The target was a type II toxin-antitoxin system RelE/ParE family toxin from Gammaproteobacteria.

Target sequence: MLTFGLEQADAYAAGMLERFTRIAEQPRLYQGIDHIRPGMRRSVYGAHAIYYREDGDGVLIVRILRGRDVSVALREGGET

Starting minibinder sequence: EIYFSEKQKKIIKERIDRKAKRYKKRYKGKKFKKPEELPFKFTNSKDGRFFLKFKPGSRKPPIRIELTNEELDFILDLLIRVFIRRLLQ

Predicted starting complex, target first:
């Protein structure tokens, strides 16, 4: 079994958590998407887009989507 | 208003424990620091939304992650991979 892929997956996960931390520390650093959802912002990490808003002294991550198909998911994701 | 039940929370807790056990098996024979619990919590809002909450460090702002069923498995796997590695000695 090749361990090469497991190390890359672990590195990707660690980088994603570091991105979450950066978002919480500097929530206004990444692009706002008010035209889709007021107060929402987007940060792209690797193959994923992280959608979040400010939440008290931290952040609320609303969705993490592969690719960039944000409009459909955000408009429909809160109905149920 | 719909709130997630304690039964639903328990099922998710069991999924976390199962994933963590499977992932720790990759490090068979290696020692882990104590305590072994993963540092995140489940919460509900009054409108039934389900969240994972954690702090990435003692001086870091808290992070909540709103979950759907479709994203739950990905998020749990991501968090478990990172936090289990931080428990290795």

All structures and outcomes here were computed, not measured in an assay.

The complex with the F51W mutant was predicted to be far looser than with the starting design, which stayed the baseline. On the binder's second strand, Trp51 rested against target Leu60 as Phe51 had. Elsewhere, binder Leu79 replaced Phe54 against target Leu17, and binder Arg85 stopped packing against target Asp10. The larger ring may have shifted the fit without adding a partner of its own.

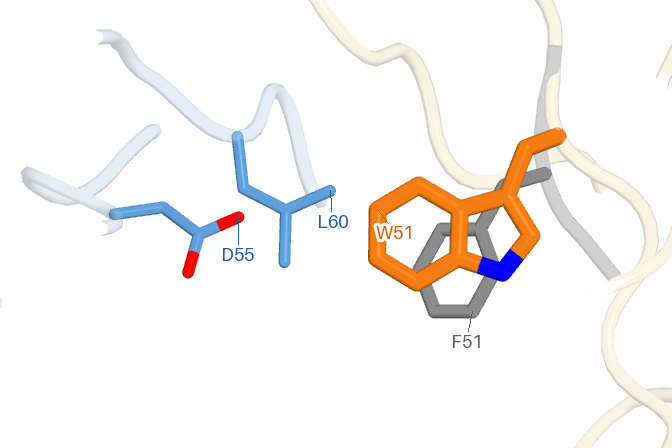
F51W near target Asp55 and Leu60, with the old side chain gray, the new one orange and target residues blue. Dashes in these pictures mark polar contacts in a single prediction; a bond that most other predictions lack is treated as absent in the text.

Relative to the baseline, predicted binding deteriorated sharply with P61K. Pro61, in a binder loop, had lain against Ala24 and Glu25 of a target helix, whereas lysine only grazed target Ala24, Asp57 and Gly58. In this background, proline's rigid ring may have helped seat the loop.

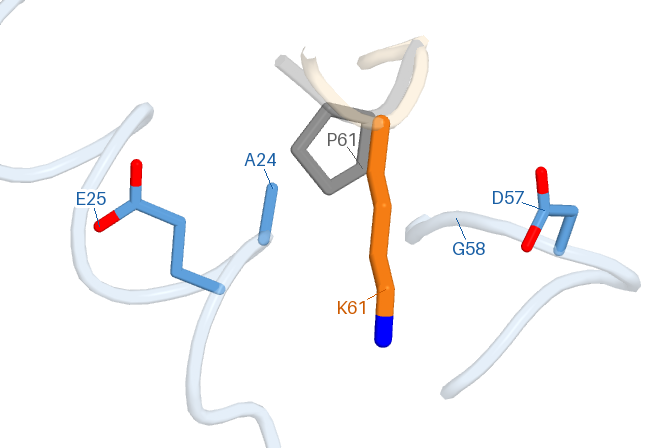
P61K with target Ala24, Glu25, Asp57 and Gly58.

With E14K/P62K/L76A, modelled binding went down steeply. The binder's helical residues Glu14 and Leu76 had made no steady target contact, while its loop residue Pro62 had touched target Asp57 and Gly58 and formed a backbone hydrogen bond with target Val59. The mutant could not be placed reliably, so no single edit could be blamed.

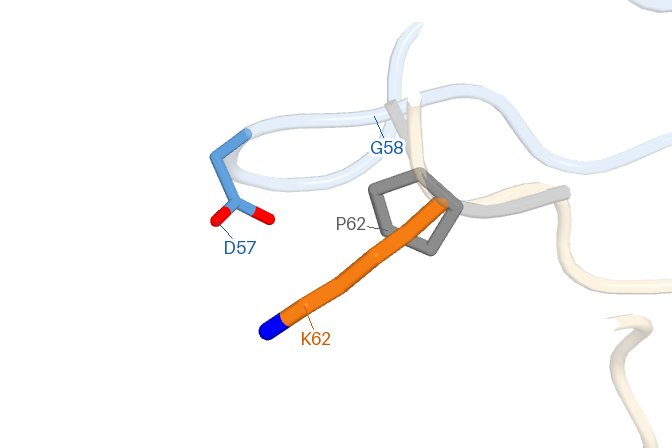
P62K with target Asp57 and Gly58.

According to the model, I63L greatly diminished binding. Ile63, on the binder's third strand, had nestled among target Phe20, Ala24, Val59 and Ile61; with leucine, no dependable arrangement emerged. Both side chains are hydrophobic and equal in size, which suggested that this patch was sensitive to shape, or that the strand benefited from isoleucine's branching near the backbone.

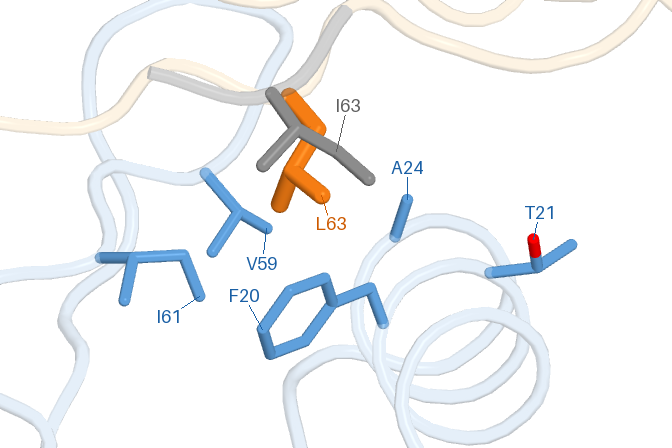
I63L with target Phe20, Thr21, Ala24, Val59 and Ile61.

The complex with P61K/E66L/T68Y was predicted to be tighter, and this mutant became the baseline. Binder Lys61 kept contact with target Ala24. On the binder's third strand, Leu66 lost the backbone hydrogen bond from Glu66 to target Ile61, and in the next loop Tyr68 found no steady partner. The gains lay elsewhere: binder Asn69 hydrogen-bonded to the backbone of target Val62, while binder Glu71 and Leu79 met target Ile64 and Phe20, respectively. Since P61K alone had fared badly, its companions apparently offset or altered its effect.

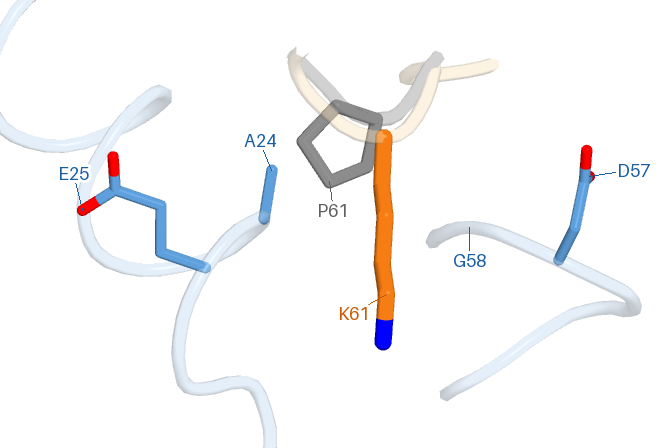
P61K beside target Ala24, Glu25, Asp57 and Gly58.

Against this baseline, computed binding deteriorated greatly with P56H/P62K/R81V, and the binder's position became uncertain. Its two loop prolines had contacted target Thr21, Asp57 and Gly58. Arg81, on its second helix, had lain along target Ala9, Asp10 and Ala13 and formed a salt bridge with that aspartate. Valine cannot supply the charge, although a more flexible loop was also a possible cause.

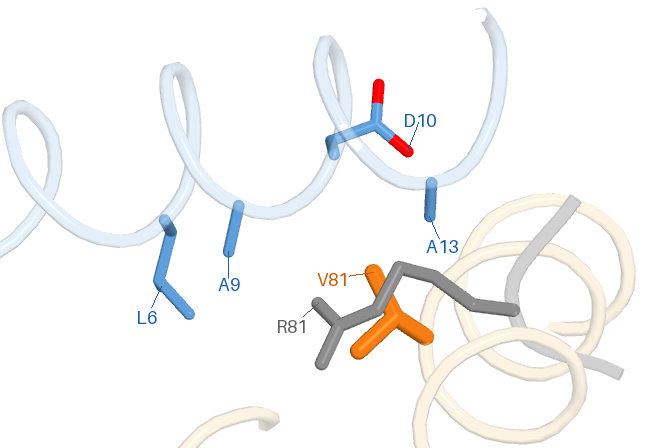
R81V with target Leu6, Ala9, Asp10 and Ala13.

Predicted binding fell a long way with R86A. Arg86, on the binder's second helix, had only brushed target Leu17, and alanine made no steady contact. Binder Asn69 and Leu79 lost their links to target Val62 and Phe20, while the third strand gained contacts. These mixed changes did not explain so large a loss.

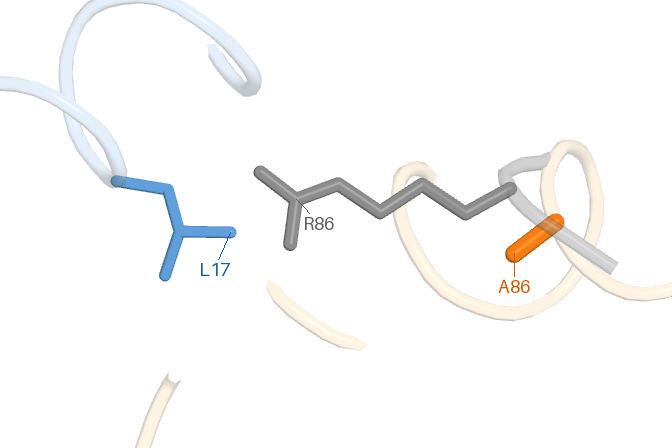
R86A with target Leu17.

The model indicated that R26Y/K60R/I65L strongly diminished binding. On the binder's first helix, Tyr26 traded a salt bridge with target Asp10 for packing against target Leu6. Binder Arg60 kept the loop's salt bridge to target Glu25 and added one to Glu18, and binder Leu65 still touched target Ile61. Losing the helix's charge pair may have outweighed the gain, but the edits were not separated.

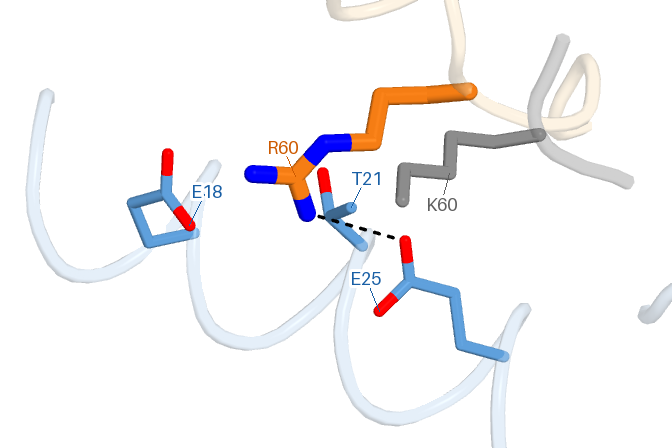
K60R with target Glu18, Thr21 and Glu25.

The R26E mutant was expected to form a far looser complex than the baseline. Binder Glu26 lost the salt bridge with target Asp10 and scarcely reached target Leu6, although binder Tyr27 gained a hydrogen bond to the aspartate. Together with the tyrosine variant, this suggested that the acidic site favored a positive partner.

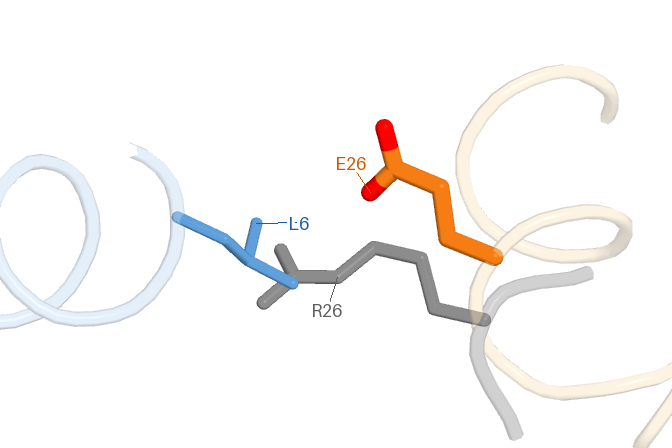
R26E near target Leu6, with the old binder laid onto the new pose.

For P62V/L66N/E70T, predicted binding deteriorated severely. Binder Val62 kept the backbone bond to target Val59 but left Gly58, and binder Asn66 formed a backbone bond with target Ile61. On the binder's second helix, Thr70 touched target Ile64 in place of the glutamate's salt bridge with target Arg63. Binder Lys60 also lost its bridge to target Glu25, so weaker charge pairing may have contributed.

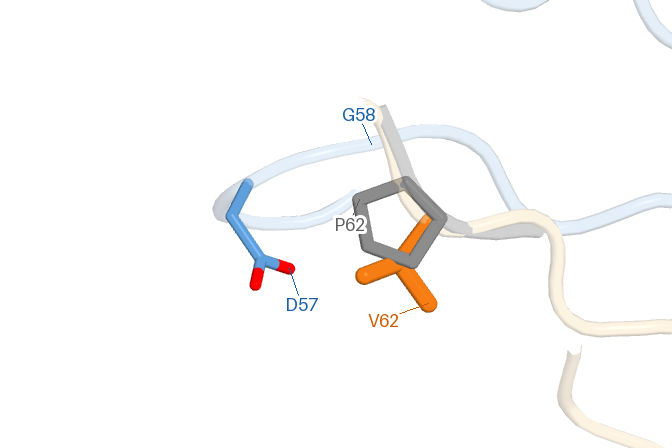
P62V with target Asp57 and Gly58.

With I63M/E71Y/L78V, computed binding went far down. Binder Met63 reached target Ile23 but left Val59. On the binder's second helix, Tyr71 exchanged a salt bridge with target Arg63 for a hydrogen bond to the backbone of target Val62, while Val78 kept contact with target Ala13 and Met16. A poorer hydrophobic fit and the missing charge were both plausible causes.

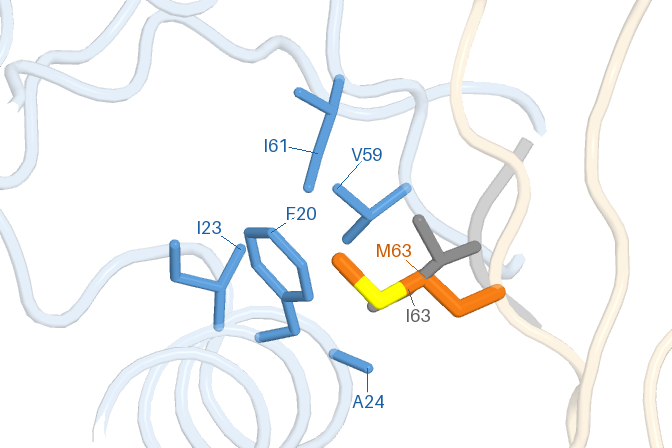
I63M with target Phe20, Ile23, Ala24, Val59 and Ile61.

By the model's account, S58P/P62R/N69K enhanced binding, and these edits joined the baseline. In the binder's loop, Pro58 had no steady target contact, like the serine before it, and Arg62 only skimmed target Gly58 and Val59. Binder Lys69 lost the hydrogen bond to target Val62. However, binder Leu66 now paired with the backbone of target Ile61 and leaned on Val62, and binder Tyr68 met target Arg63. The third strand may have settled better, though no edit could be credited alone.

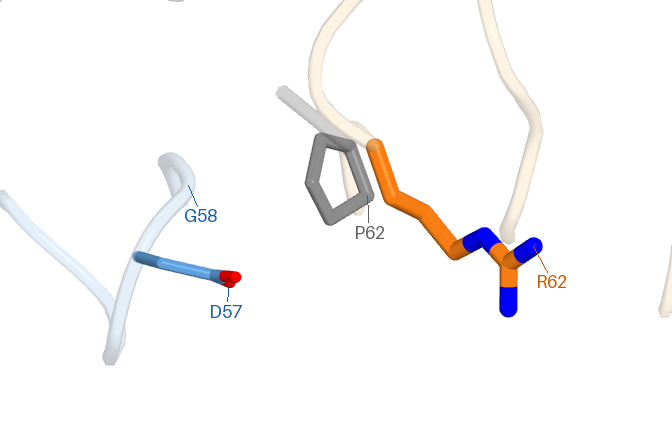
P62R with target Asp57 and Gly58.

The complex bearing S45D was predicted to be tighter than the baseline, and the edit was carried forward. Neither serine nor aspartate at this site on the binder's first strand made steady target contact. Yet binder Arg49 gained a salt bridge with target Glu79, and binder Ile75 packed against target Ile64. The benefit seemed indirect, perhaps arising because the aspartate helped orient that arginine.

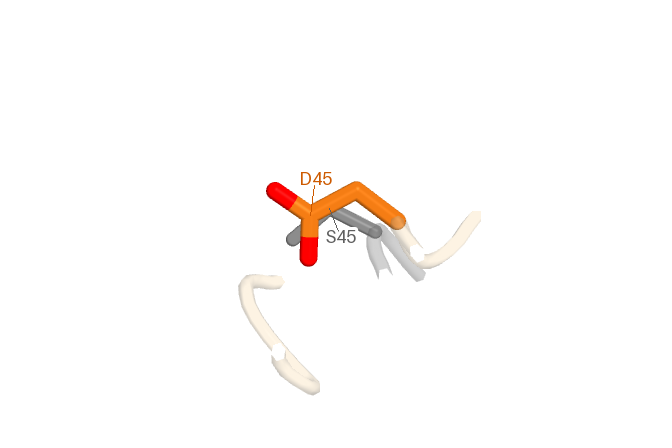
S45D, with no target residue close enough to be drawn.

Relative to that baseline, modelled binding deteriorated with Y68T. Binder Tyr68 had lain against target Arg63, which threonine hardly reached. The bridge from binder Arg49 to target Glu79 also vanished, although binder Glu70 gained one to target Arg63. This reversion isolated the tyrosine's value in this background, probably as a broad surface for the arginine to rest on.

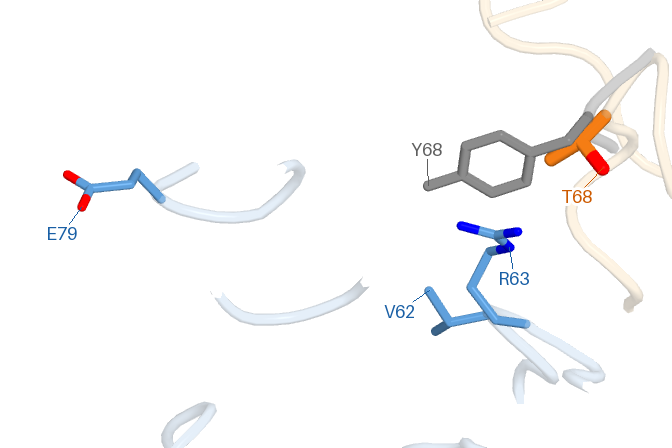
Y68T with target Val62, Arg63 and Glu79.

Expected binding dropped steeply with L66Y/Y68N/R85K. Binder Tyr66 kept the strand contacts and added target Leu60, but binder Asn68 made only glancing contact with target Val62 and Arg63. On the binder's second helix, Lys85 failed to keep arginine's salt bridge with target Asp10 despite its like charge, possibly for lack of reach. Either loss could have mattered.

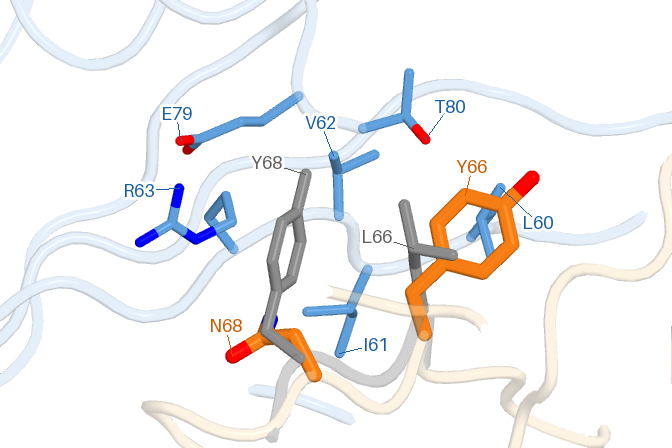
L66Y/Y68N with target Leu60, Ile61, Val62, Arg63, Glu79 and Thr80.

The model suggested that K61R/L66I/L78N greatly diminished binding. Binder Arg61 kept target Ala24 but lost Glu25, while binder Ile66 preserved the strand pairing. Binder Leu78 had fitted against target Ala13, Met16 and Phe20, whereas asparagine merely grazed the alanine. A polar amide probably suited that hydrophobic surface poorly, though its effect was not isolated.

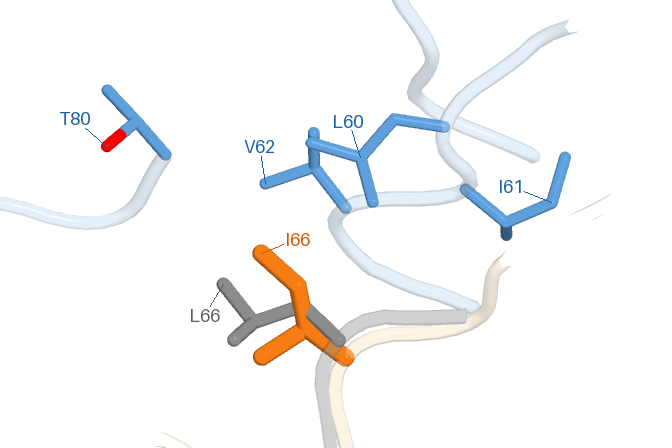
L66I with target Leu60, Ile61, Val62 and Thr80.

The complex with L66A was predicted to be looser than the baseline. Binder Ala66 retained both the backbone bond to target Ile61 and the contact with target Val62. The unchanged partners did not explain the decline, although alanine may simply have buried less surface than leucine.

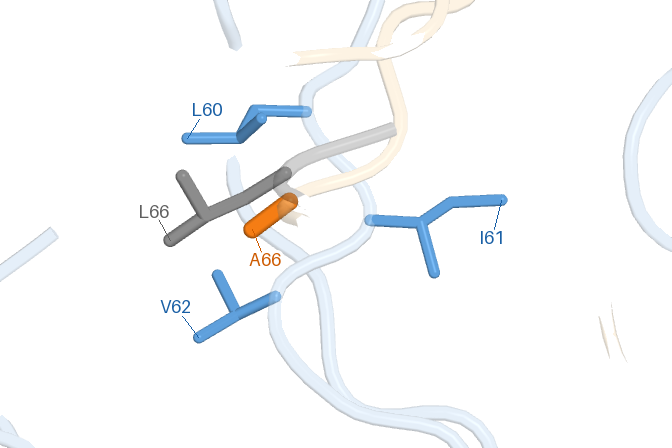
L66A with target Leu60, Ile61 and Val62.

The best design therefore carried S45D/S58P/P61K/P62R/E66L/T68Y/N69K. It had a confidently modelled interface and was predicted to bind far better than the start.

Final sequence: EIYFSEKQKKIIKERIDRKAKRYKKRYKGKKFKKPEELPFKFTNDKDGRFFLKFKPGPRKKRIRILLYKEELDFILDLLIRVFIRRLLQ

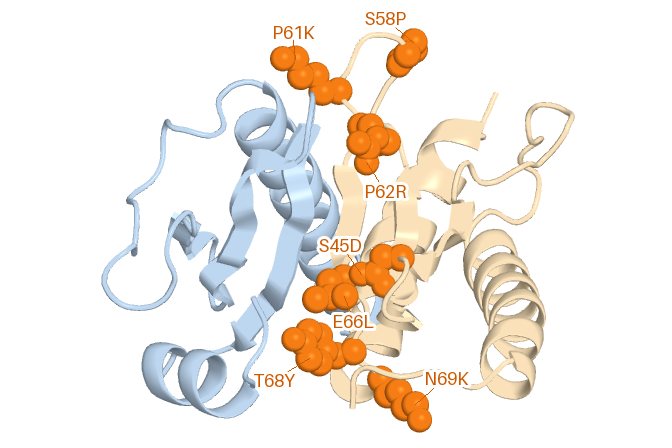
The whole final complex, with the target pale blue, the binder pale orange and side chains that differ from the start as orange spheres.

Overall, the predictions favored a binder strand paired through the backbones of Arg64 and Leu66 with target Val59 and Ile61. They preferred isoleucine at binder position 63, in the patch around target Phe20, and leucine over alanine at 66. Hydrophobic side chains on the binder's second helix completed the core, with Phe74 and Ile75 against target Ile64, and Leu78, Val82 and Phe83 against the target helix bearing Ala13, Met16 and Leu17.

Around that core, the predictions favored binder arginines at 26, 81 and 85 facing target Asp10, and binder Tyr68 and Glu71 meeting target Arg63. Binder Asp45 and Arg86 were preferred despite little direct contact. The single edits argued against tryptophan at binder position 51, leucine at 63, threonine at 68, a negative charge at 26 and lysine at 61 without accompanying changes. Less certainly, the combined edits argued against a polar residue at 78 or giving up the charge at 71.